Engineer: The starting design is a nanobody against a MoaD family protein from Archaeoglobi.

Target: MPKVKLFANFREIAGCKELEVSASKLSEIVEKLCRMYPEMKPLFEKEGYAHFAVNGKLVFDDVELKEDDVVAIFPPVSGG

Nanobody: QVQLVESGGGLVQAGGSLRLSCAASGFDISRALAWWYRQAPGKEREWVAAILVADGRTWYADSVKGRFTISRDNAKNTVYLQMNSLKPEDTAVYYCNVVDADYVTEENFYWGQGTQVTVSA

How does it sit?

Analyst: All structures and binding effects here are computed, not measured. Numbering runs sequentially along each chain. The nanobody's CDR3 forms backbone hydrogen bonds with target G56 and L58 and covers F74. CDR2 rests on target F60, while CDR1 and the framework reach P76 and V77.

Engineer: Take the nanobody mutations W to L at position 35 and V to L at 104. True or false: this mutant binds less tightly than the start.

Analyst: True, as predicted. W35 packs against target P76 and V77, and V104 against A53 and F74. The mutant has no reliable placement, and neither mutation can be singled out. The start remains the parent, the best design so far.

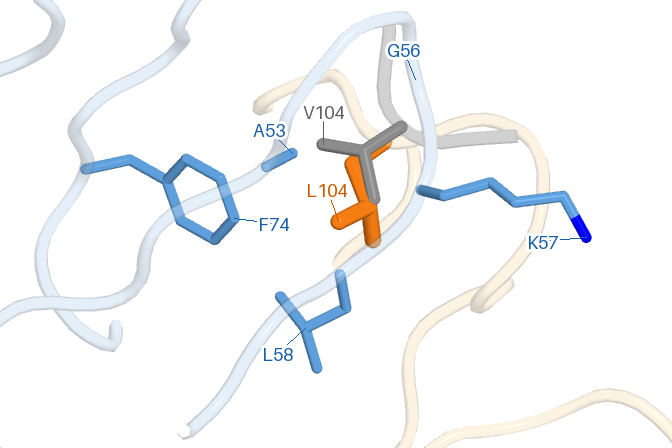
V to L at 104 near target A53 and F74, with the old side chain gray, the new orange and target residues blue. Only one of the repeated predictions is pictured each time, with dashes for its possible hydrogen bonds; the text counts only contacts that most of the models share.

Engineer: Do R to Y at 57 and V to S at 104 undermine the parent?

Analyst: Yes, predicted binding falls sharply. R57 lies against target F60. Serine offers F74 less nonpolar surface than valine, which may matter, but no dependable pose emerges to separate the effects.

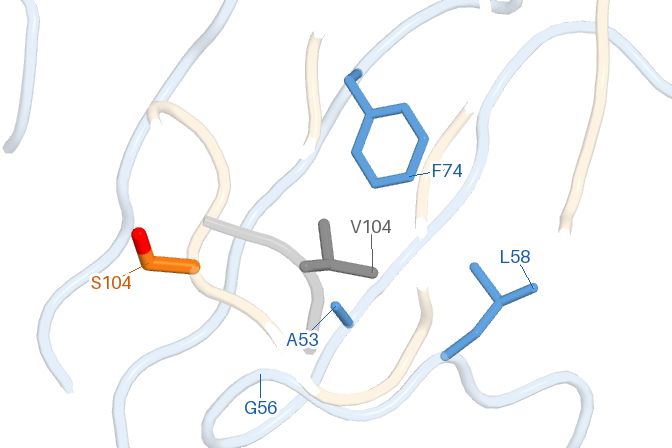
V to S at 104, overlaid on the parent's pose, near target A53 and F74.

Engineer: Is binding diminished with R to K at 57 and F to M at 109?

Analyst: Yes, in the prediction. Lysine keeps the charge, while methionine gives up the ring that meets target F74. The placement is uncertain, so either could be responsible.

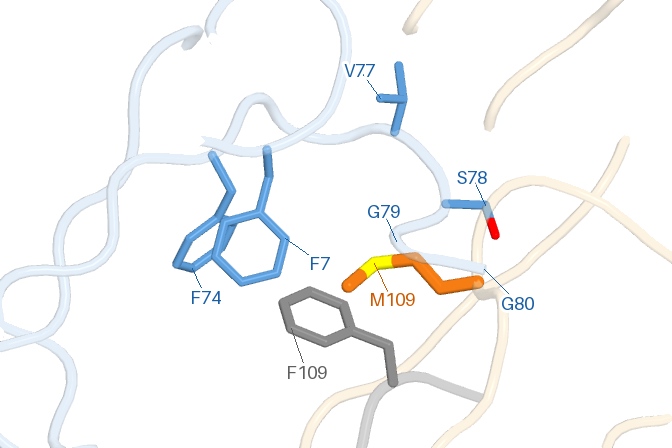
F to M at 109, overlaid on the parent's pose, near target F74 and V77.

Engineer: What do W to Q at 35 and A to V at 101 do to the complex?

Analyst: They strengthen it in the model, making this the parent. Q35 trades tryptophan's contacts with target P76 and V77 for a hydrogen bond to H51. V101 keeps alanine's backbone bond and packing with L58. The pose shifts: binder Y37 gains a bond to target G48's backbone and packs against P76, while Y103 loses its bond to G56. This mutant alone cannot apportion the credit.

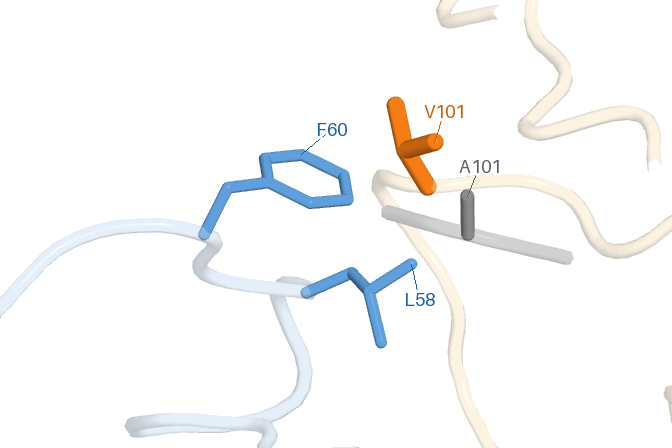
A to V at 101 beside target L58 and F60.

Engineer: True or false: E to Q at 106 loosens binding.

Analyst: False; predicted binding is roughly equal, and E106 stays. Both side chains touch target F7, with glutamine exchanging F74 for V77. The charge seems dispensable.

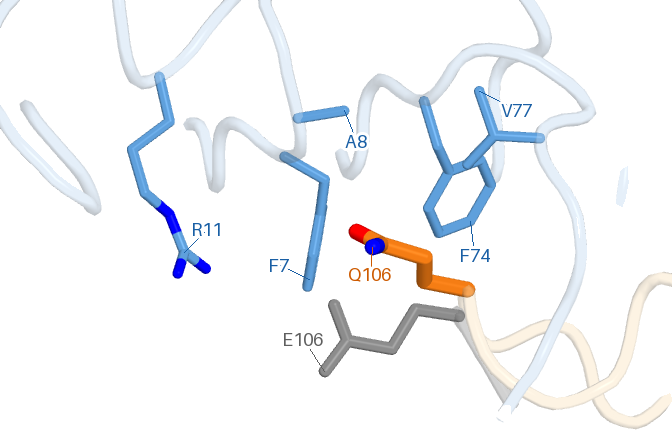
E to Q at 106 near target F7, F74 and V77.

Engineer: Do V to E at 101 and V to I at 104 undermine the parent?

Analyst: Yes, severely, by prediction, leaving no trustworthy pose. The parent's valines both touch target L58 and form backbone bonds. A charge beside leucine or extra bulk near F74 could each disturb that fit.

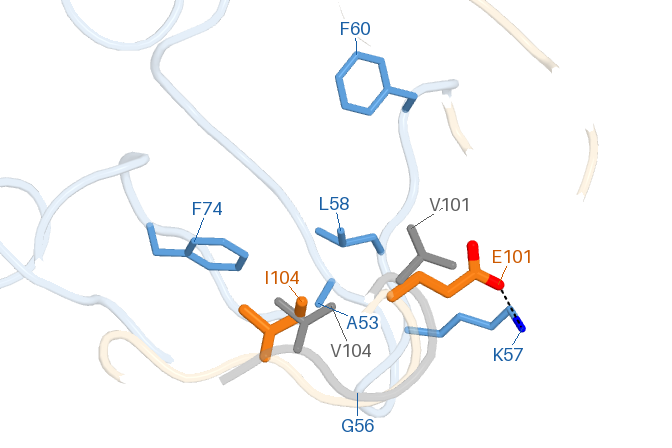
V to E at 101 and V to I at 104 near target G56, L58 and F74.

Engineer: Is binding diminished with F to W at 109?

Analyst: No, it is predicted to be enhanced, and W109 joins the parent. Tryptophan keeps phenylalanine's contacts with target H51, F74 and V77 and adds P76, though binder E106 loses F74. The broader ring probably covers this largely nonpolar patch better.

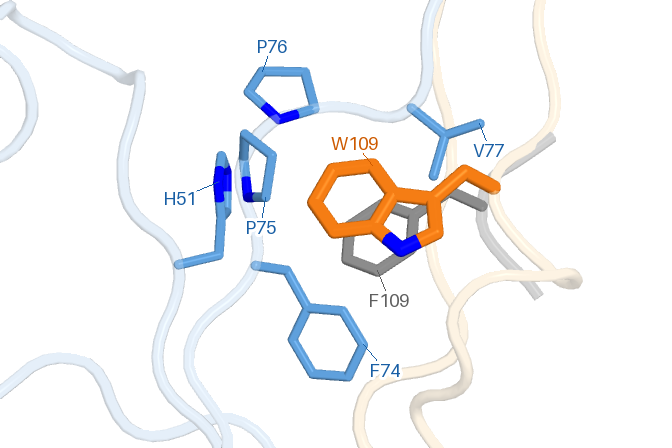
F to W at 109 among target H51, F74, P76 and V77.

Engineer: What do V to A at 101 and E to Q at 106 do to the complex's strength?

Analyst: They raise it in the model, and both carry forward. A101 still bonds to and packs against target L58, and Q106 still touches F7, so the contacts don't explain the gain.

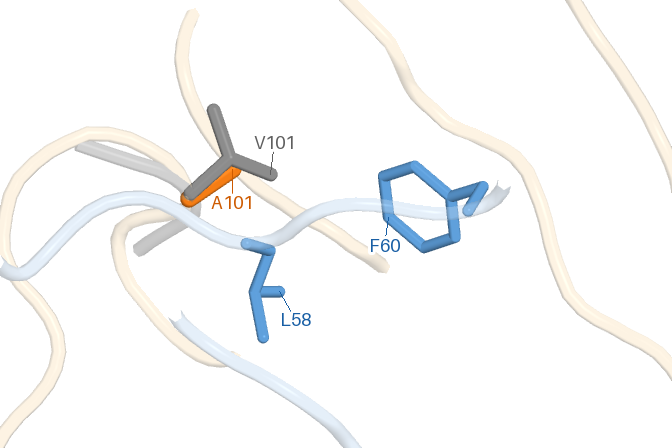
V to A at 101 beside target L58 and F60.

Engineer: True or false: Q back to E at 106 weakens binding.

Analyst: False; computed binding is about level, so Q106 stays. Either residue rests on target F7. That points to alanine at 101 for the preceding gain, and suggests that Q35 rather than V101 drove the earlier one.

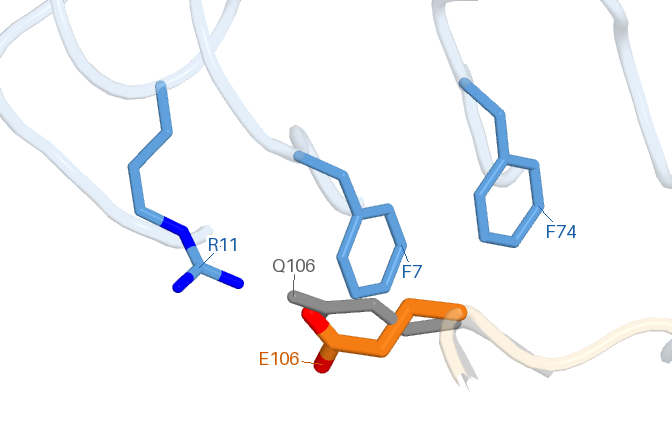
Q to E at 106 near target F7 and R11.

Engineer: Do L to N at 52 and W to M at 59 undermine the parent?

Analyst: Yes, predicted binding drops steeply, although both CDR2 positions still touch target F60. A polar amide and a flexible chain may enclose that ring less well than leucine and tryptophan, but their shares are unknown.

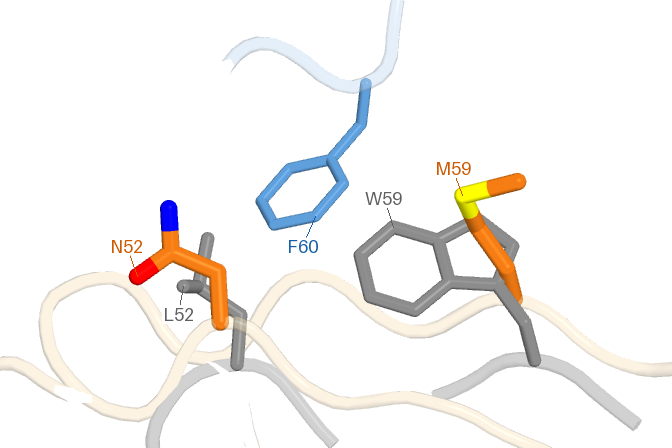
L to N at 52 and W to M at 59 beside target F60.

Engineer: Is binding diminished with Q to L at 35?

Analyst: Yes, greatly, in the prediction, and no convincing pose remains. Leucine is similar in size but cannot hydrogen-bond to target H51, so glutamine's amide appears to matter.

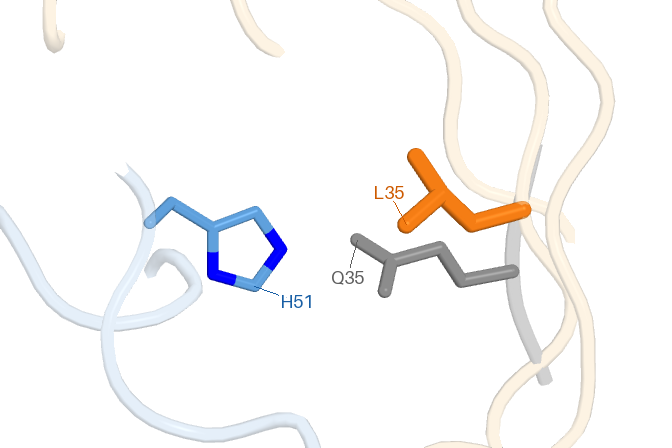
Q to L at 35 beside target H51.

Engineer: What does Y to H at 103 do to the complex?

Analyst: Nothing notable is predicted, and Y103 stays. Either ring only grazes target G56, which likely explains the tolerance.

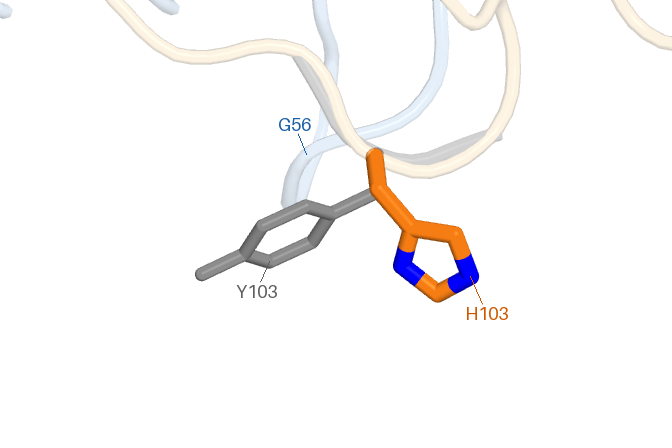
Y to H at 103 near target G56.

Engineer: True or false: Q to W at 35 with D to E at 102 binds less tightly than the parent.

Analyst: True, far less tightly by prediction, with no reliable pose. D102 only brushes target G56 and K57, whereas Q35 bonds to H51. Losing that amide is the likelier cause, though E102 may contribute.

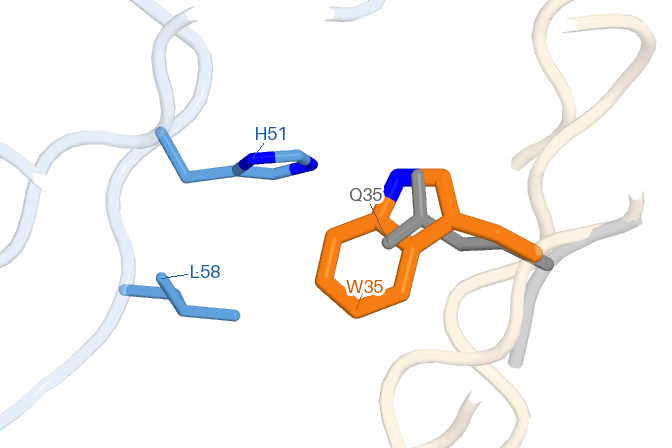
Q to W at 35, overlaid on the parent's pose, near target H51 and L58.

Engineer: Does R to V at 57 undermine the parent?

Analyst: Yes, the predicted loss is large. In this parent R57 forms a salt bridge with target D61. Short, uncharged valine makes no lasting contact, suggesting that arginine's reach and charge count here.

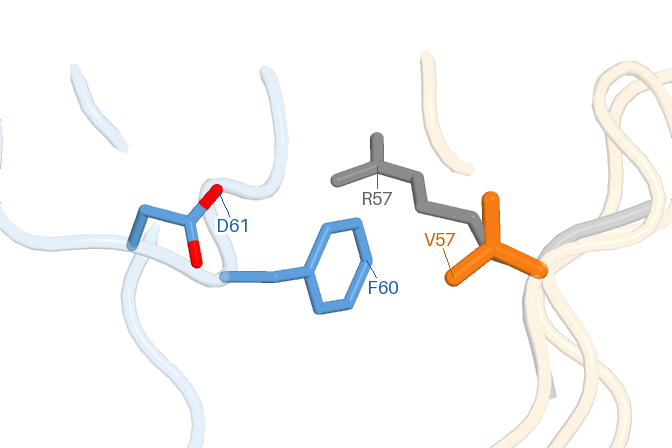
R to V at 57 near target F60 and D61.

Engineer: Is binding diminished with V to L at 104 alone?

Analyst: Yes, predicted binding is much weaker and the pose uncertain. V104 bonds to target G56's backbone and nestles against L58 and F74. Leucine is just as nonpolar, so its longer, differently branched shape is the probable problem.

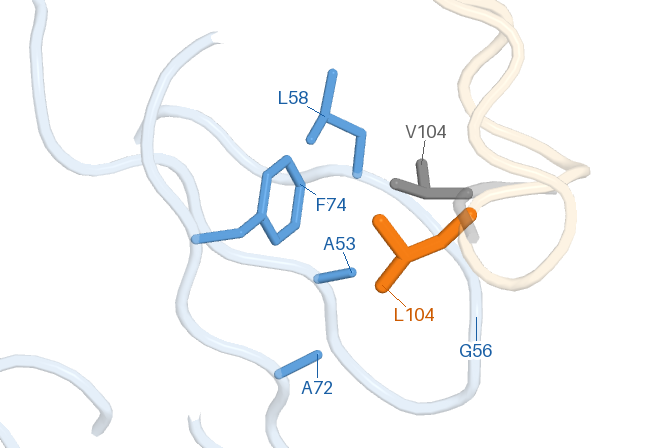
V to L at 104 among target G56, L58 and F74.

Engineer: What do Q to L at 35 and V to F at 104 do to the complex?

Analyst: They weaken it greatly in the model. L35 only skims target H51, losing the hydrogen bond. F104 keeps the G56 bond and F74 contact but loses L58. L35 alone already fares badly, so phenylalanine's share is unclear.

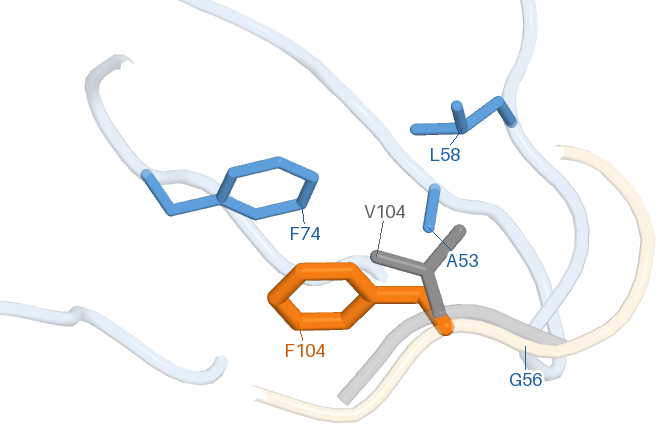
V to F at 104 near target G56, L58 and F74.

Engineer: Which design is best overall?

Analyst: The parent carrying W to Q at 35, E to Q at 106 and F to W at 109. It is predicted to bind far better than the start, with a confidently modelled interface.

Final sequence: QVQLVESGGGLVQAGGSLRLSCAASGFDISRALAQWYRQAPGKEREWVAAILVADGRTWYADSVKGRFTISRDNAKNTVYLQMNSLKPEDTAVYYCNVVDADYVTQENWYWGQGTQVTVSA

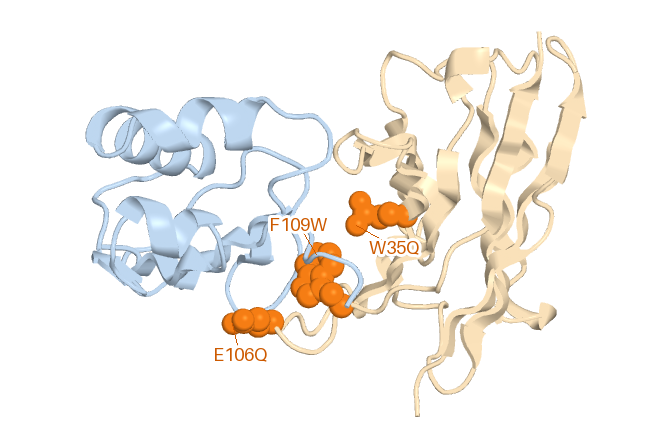
The whole complex, target pale blue and nanobody pale orange, with side chains that differ from the start as orange spheres.

Engineer: What does this target want from a binder?

Analyst: The predictions favor small CDR3 side chains where the backbones pair: alanine at 101 against target L58, and valine at 104, bonded to G56 and packed against F74. They favor a broad aromatic ring at 109 over target H51, F74 and V77, glutamine at 35 to bond with H51, and arginine at 57 to reach D61. Binder L52 and W59, tested only together, are best kept around target F60.

Position 103 accepts tyrosine or histidine, and 106 glutamate or glutamine. The predictions argue against leucine at 35 or 104, shortening 57 to valine, and trading CDR2's nonpolar pair for polar or slimmer side chains.